The target was tRNA-specific adenosine deaminase.

Target sequence: MAERTHFMELALVEARSAGERDEVPIGAVLVLDGRVIARSGNRTRELNDVTAHAEIAVIRMACEALGQERLPGADLYVTLEPCTMCAAAISFARIRRLYYGAQDPKGGAVESGVRFFSQPTCHHAPDVYSGLAESESAEILRQFFREKRLDD

Starting binder sequence: GLSAKEKVERAKELKAEAAKRYGLIDEDGEYVEGEPLDDYESKYATAMWLEISDFINKVEENGYLESEEADEMFEEAVEMYESMQKHIDNR

Computed backbone of the complex, before any changes:
Amino acid sequence: MAERTHFMELALVEARSAGERDEVPIGAVLVLDGRVIARSGNRTRELNDVTAHAEIAVIRMACEALGQERLPGADLYVTLEPCTMCAAAISFARIRRLYYGAQDPKGGAVESGVRFFSQPTCHHAPDVYSGLAESESAEILRQFFREKRLDD
Amino acid sequence: GLSAKEKVERAKELKAEAAKRYGLIDEDGEYVEGEPLDDYESKYATAMWLEISDFINKVEENGYLESEEADEMFEEAVEMYESMQKHIDNR
């Protein structure tokens, strides 16, 4: 059964929507008890907030919706490997499972870079599943940047 | 112009130069410190890396056959690389 494929497809929808809004096209979906609690894309340009990655947005939305500061038992689906900031937030939120699509060899911090969940300062590590819809996730990112210039 | 094999060799050179300049884990798993990048620049670098890698893989898996699609992929990879270099040189 492809419940996780379905949730990653929703994250891909959020990624494409973010790209249409001229945001870096990364999307995330947060699931608790088999239900989508929050979904969002990257919002750093919209909010003028460098911390407003898709992962942070859905964690904040879910915590607000549930009236909780932690999300034990929740699963997070994101189209690109989380960076160090988001990995720490995922840990603090007590996320049960992390599914991600494309690798981020430069900014990623899960199986790339610092591998945050293996560090002594990481007190909670989710189970990690990479490569879900990897090619689709990577292609969205590549297409966005082919069409853009590094301005400014 | 360049043959498919020569394009792959050039793409591998660009990939190695990018890893050295922007910092990535090398083939031996060792972290390589590079130029600092902000969040947007980092995502561009990742997309560039993926583009270069996809071109290399496609042409190698296809036995170095010439094709218009491969030529277009190469041109896109080079353009992204050069745009990044120019941006970083001028910031």

All structures and outcomes here were computed, and none was checked by experiment.

The first variant combined A70Y and M84L in the binder's third helix. The predicted consequence was strengthened binding. Position 70 made no lasting target contact as either residue, and L84 rested against target L150 as methionine had. These contacts did not explain the gain, and neither mutation could be credited alone. Both were carried forward in what became the current lead.

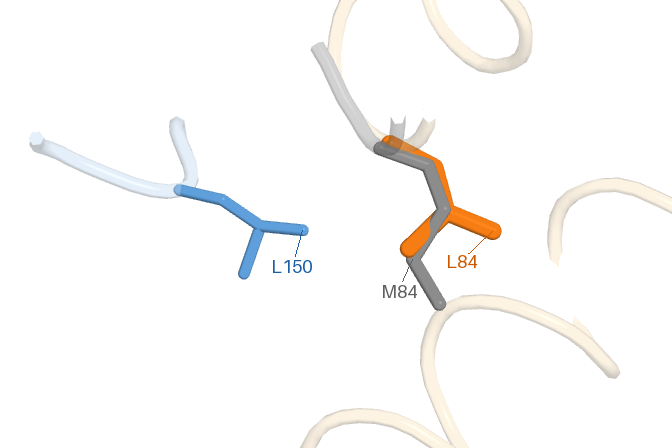
M84L beside target L150, with the old side chain gray, the new one orange and the target blue. Here and below, any dashes link polar atoms that lie close in one sampled model; a bond that most other predictions lack is treated as absent in the text.

Set against the current lead, a variant with K43H and L65K was predicted to bind about equally well. In helix 2, binder K43 had touched target V24, I26, L80 and F145 and formed a salt bridge with D104. Histidine kept only V24, I26 and F145, suggesting that the bridge was dispensable. Loop position 65 stayed off the interface, and neither mutation was kept.

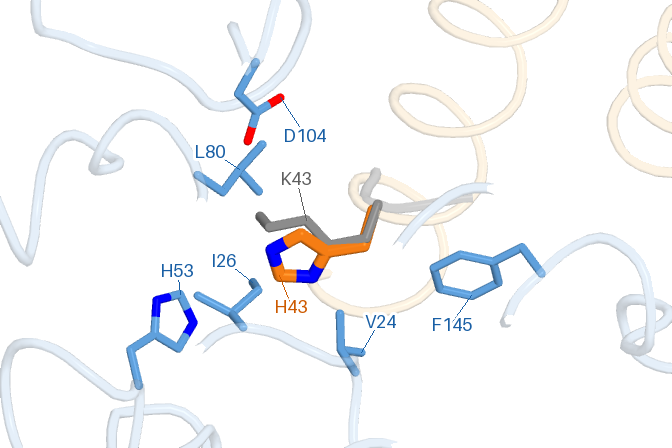
K43H among target V24, I26, H53, L80, D104 and F145.

With K43L and T46V, both in helix 2, the binder's modelled hold on the target was essentially unchanged. Leucine retained target V24 and F145 but exchanged I26, L80 and D104 for L141 and F144. Valine, lacking threonine's hydroxyl, lost a hydrogen bond to target D104 and leaned on P105. New nonpolar contacts may have offset the lost polar ones. The lead stayed as it was.

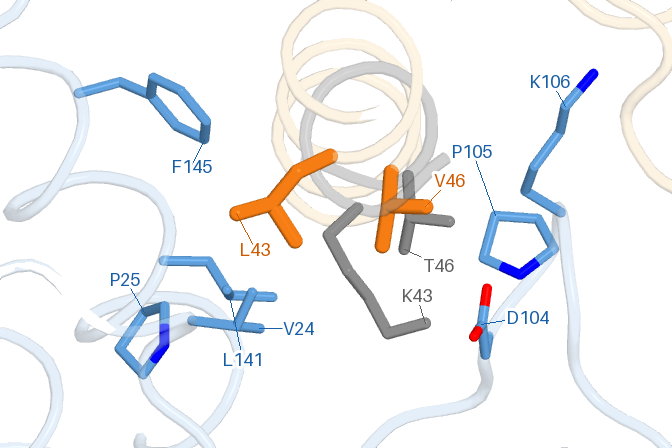
K43L and T46V with target V24, P25, D104, P105, K106, L141 and F145.

The D54A mutant was expected to bind much as the current lead did. Alanine removed a salt bridge from helix 2 to target R142 and only grazed that arginine. The bridge apparently added little, perhaps because binder E51 also paired with R142. Aspartate was retained.

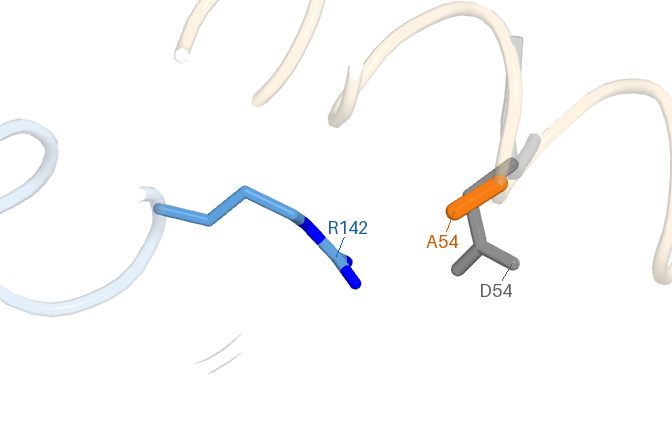
D54A beside target R142.

Next came K43Y, whose computed effect was stronger binding. Tyrosine gave up the salt bridge to target D104 but kept V24, I26, L80 and F145, a set that neither histidine nor leucine had fully preserved. Its large ring probably suited this hydrophobic patch better than a charged lysine. Elsewhere, binder I25 gained contact with target Q103 and a backbone hydrogen bond to P105, while binder D39 and Y40 let go of target H53 and V24, respectively. Those shifts had also accompanied K43L and T46V without benefit, which pointed to the ring itself. K43Y joined the lead.

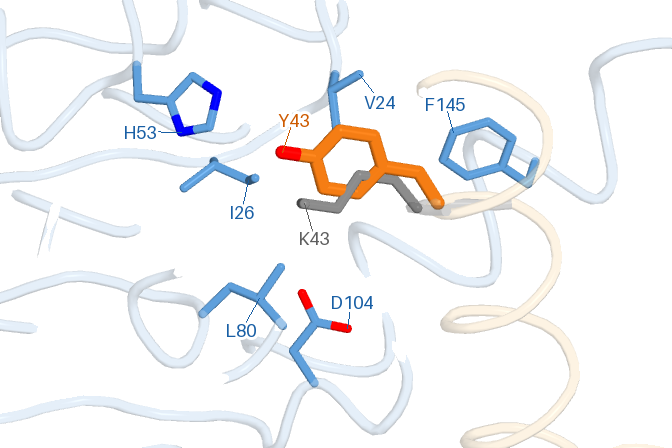
K43Y among target V24, I26, H53, L80, D104 and F145.

The Y40V variant and the current lead came out about level in predicted binding. This helix 2 tyrosine had lain against target F145 and L150, which the shorter valine scarcely reached. Other binder residues, including Y44, covered the same pair and may have made the ring redundant. The mutation was dropped.

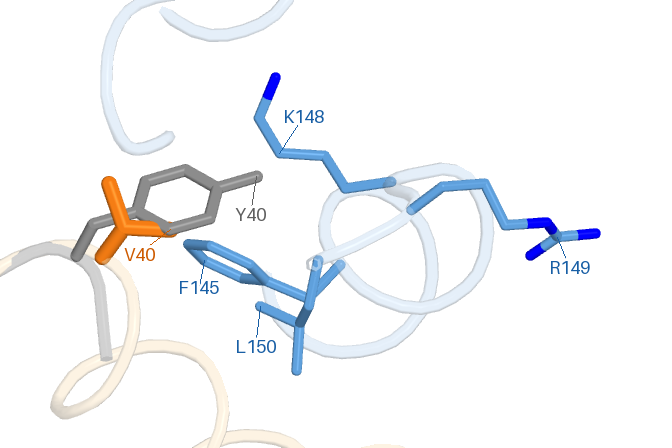
Y40V with target F145, K148, R149 and L150.

With D28I and L50V, the predicted hold loosened sharply. In the loop after helix 1, D28 had hydrogen-bonded through backbone to target R115, whereas isoleucine lay against target Q103 and E111. In helix 2, the smaller V50 kept target A138 and R142 but lost A102. Binder I25 also lost target Q103 and P105, although new contacts appeared elsewhere. A rearranged loop was a plausible cause, but the mutations were not tested separately, and both were discarded.

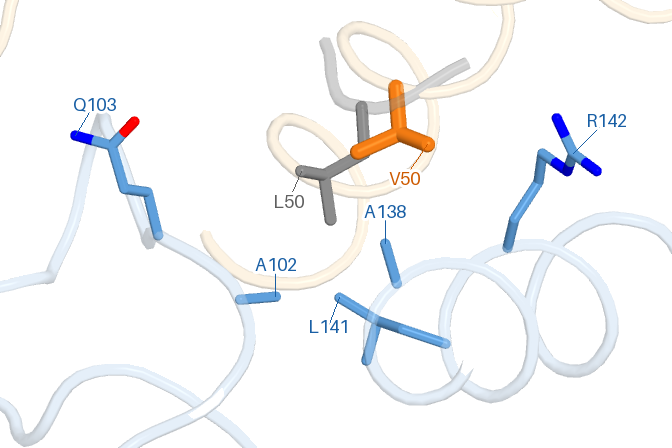
L50V with target A102, Q103, A138, L141 and R142.

A variant carrying S42Q and L84E was expected to bind far less avidly than the current lead. Position 42 in helix 2 touched target K106 before and after, while glutamate at 84 lost leucine's contact with target L150. A charge probably suited that nonpolar neighbor poorly. However, binder I25 again came away from target Q103 and P105, and the loss could not be assigned to one mutation. Neither was kept.

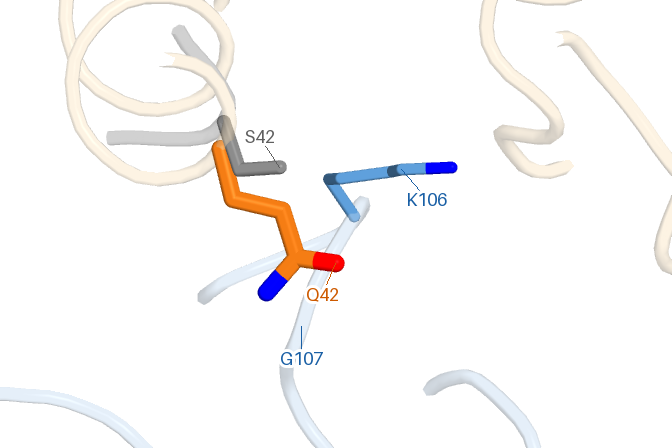
S42Q beside target K106 and G107.

The modelled consequence of E51L, in helix 2, was preserved binding. Leucine still touched target R142 but could not form glutamate's salt bridges to R142 and R146, and some nearby packing also lapsed. Exposed charge pairs often add little because water competes for them, which may have applied here. The lead kept E51.

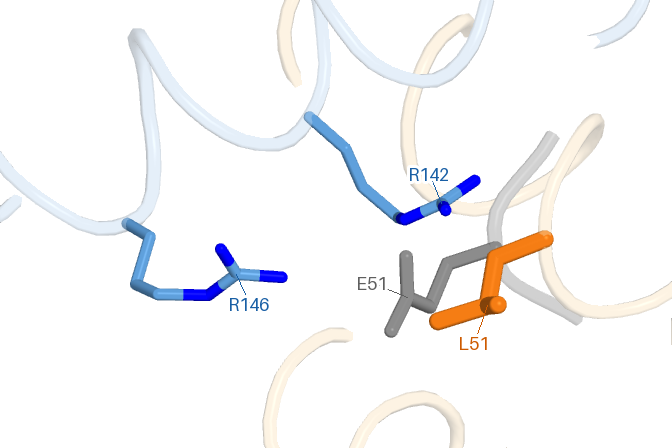
E51L beside target R142 and R146.

Compared with the current lead, the Y22N variant was predicted to bind more weakly. This helix 1 position kept its backbone hydrogen bond to target K106, but binder Y31 lost its packing against target P105 and K106 and its hydrogen bond to the latter. The Y22 ring may therefore have helped position the following loop. It was retained.

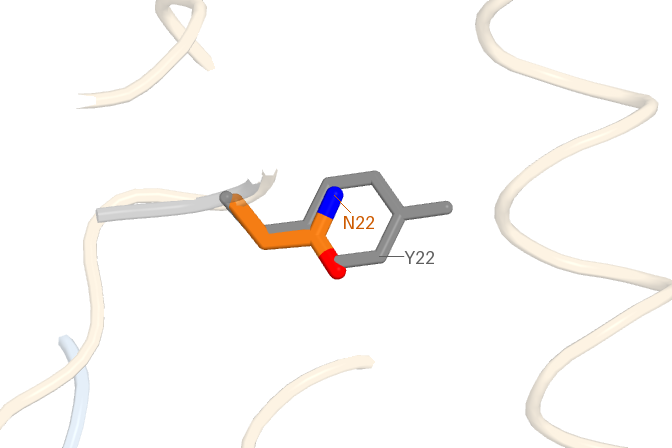
Y22N, with no target residue near enough to draw.

With I25P, in that loop, the computed hold tightened. Isoleucine had touched target Q103, P105 and S112 and shared a backbone hydrogen bond with P105. Proline, which has no backbone NH, kept only the packing against P105. Binder Y31 gained hydrogen bonds to the backbone of target P105 and G113, while binder residues 28 to 30 lost their links to target G113 and R115. Proline restricts backbone motion and may have settled the loop in a more favorable shape. I25P was carried forward.

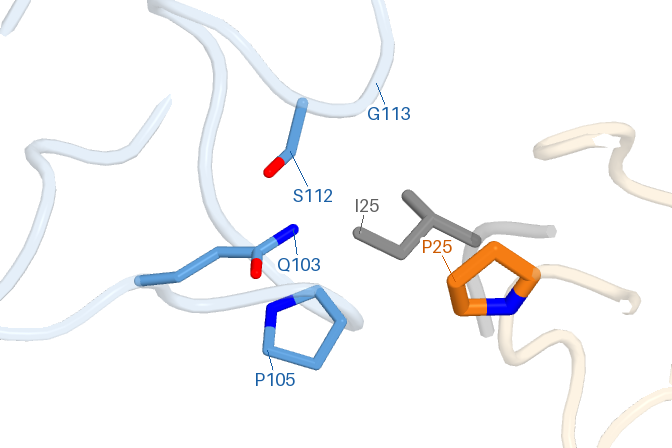
I25P with target Q103, P105, S112 and G113.

The V32Q and A77G double mutant was expected to bind about as avidly as this new lead. Neither loop position 32 nor helix 3 position 77 engaged the target steadily, before or after, consistent with the neutral result. Both mutations were left behind.

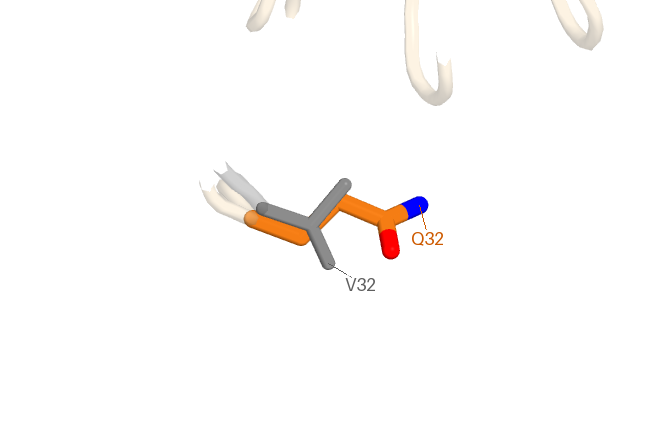
V32Q, with no target residue close enough to show.

Y44F together with K86R preserved predicted binding. In helix 2, phenylalanine met target F145 and L150 just as tyrosine had, suggesting that the hydroxyl was unnecessary. In helix 3, R86 merely brushed target D151, where lysine had made no lasting contact. The lead was unchanged.

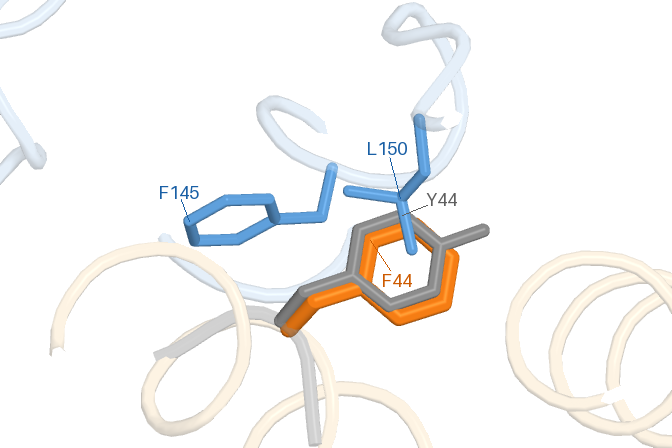
Y44F beside target F145 and L150.

The E72K variant roughly matched the current lead in modelled binding. Neither side chain at this helix 3 position held a target contact, which probably explained why reversing the charge mattered so little. It was not adopted.

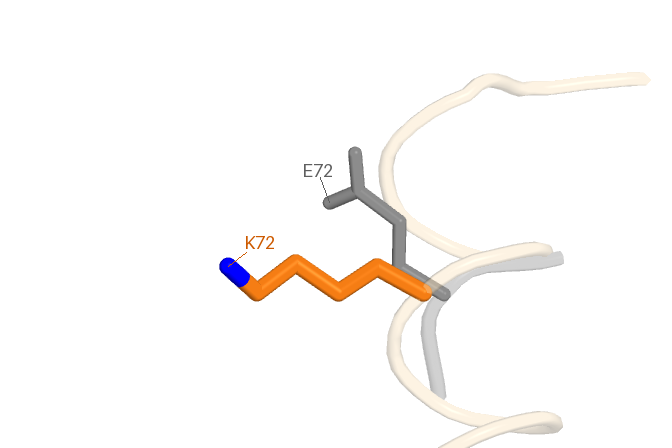
E72K, with no target residue within drawing distance.

With Y44H and D54H, the predicted grip stayed about the same. H44 kept target F145 but lost L150, as binder H87 also left L150. H54 touched target R142 without aspartate's salt bridge, echoing the tolerance of alanine there. Gains elsewhere, including a bridge from binder E76 to target R149, may have compensated. Neither mutation was taken up.

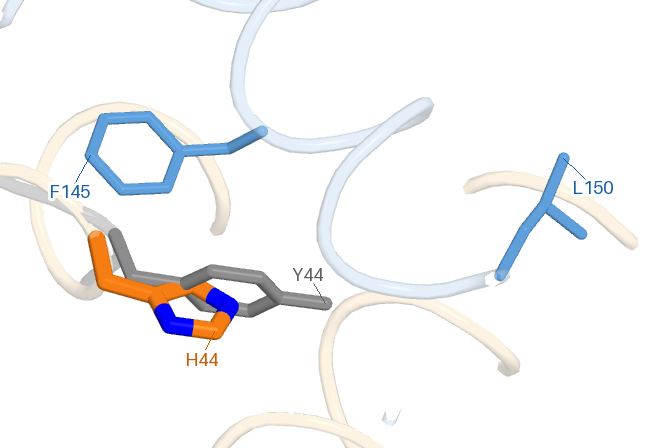
Y44H beside target F145 and L150.

A mutant with Y44F and L84M was expected to bind much like the current lead. F44 kept target F145, but neither mutated position now held target L150. Lost contact with L150 thus seemed insufficient to explain the steep decline seen with S42Q and L84E. The lead retained Y44 and L84.

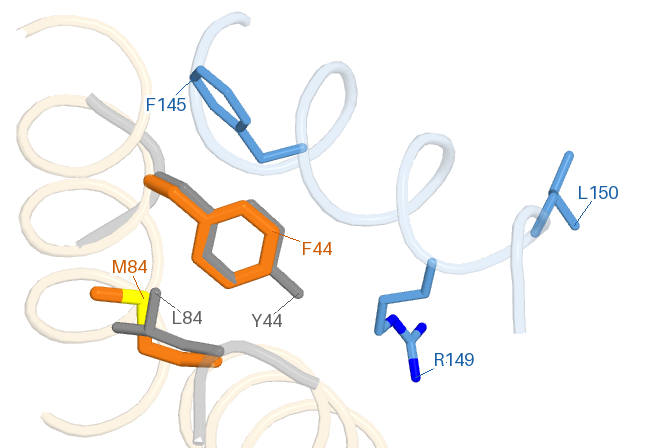
Y44F and L84M with target F145, R149 and L150.

The computed consequence of W49Y, in helix 2, was largely unchanged binding. The smaller ring lost target Q103 but stayed against P105, while binder T46 traded its contact with P105 for a hydrogen bond to the backbone of target K106. Aromatic rings often pack well against proline, and either apparently sufficed. W49 stayed.

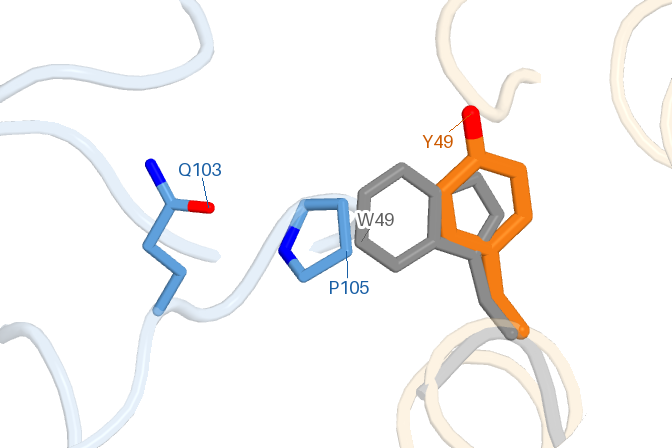
W49Y beside target Q103 and P105.

The best design carried I25P, K43Y, A70Y and M84L. It was predicted to bind far more strongly than the starting binder, with a confidently modelled interface.

Final binder sequence: GLSAKEKVERAKELKAEAAKRYGLPDEDGEYVEGEPLDDYESYYATAMWLEISDFINKVEENGYLESEEYDEMFEEAVEMYESLQKHIDNR

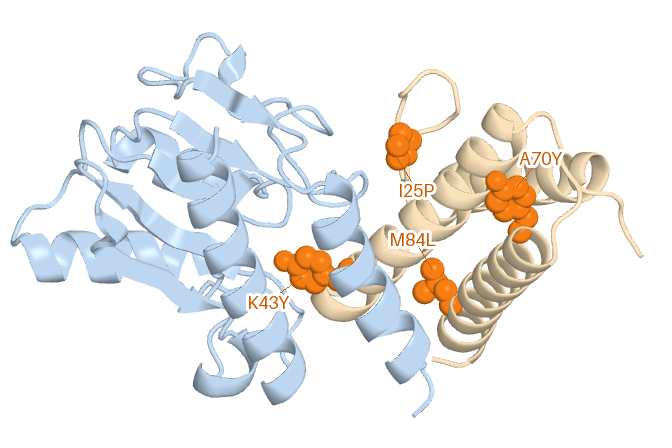
The final complex, with the target pale blue, the binder pale orange and side chains that differ from the start as orange spheres.

Overall, the predictions favored a binder that laid aromatic and nonpolar side chains from helix 2 across the target's hydrophobic surface. Tyrosine did best at position 43, against target V24, I26, L80 and F145. Around it, binder Y40, Y44, A47, M80 and L84 together covered target L141, F145 and L150, with valine tolerated at 40 and other rings at 44. The predictions also favored a well-placed loop against target P105 and K106, with proline at binder position 25, tyrosine at 22 and Y31 hydrogen-bonding to the target backbone. Either tryptophan or tyrosine served at 49, while the salt bridges from 51 or 54 could be given up individually at little predicted cost. The changes to avoid were Y22N and, above all, the pairs D28I with L50V and S42Q with L84E, each of which cost the binder's loop some of its contacts around target P105.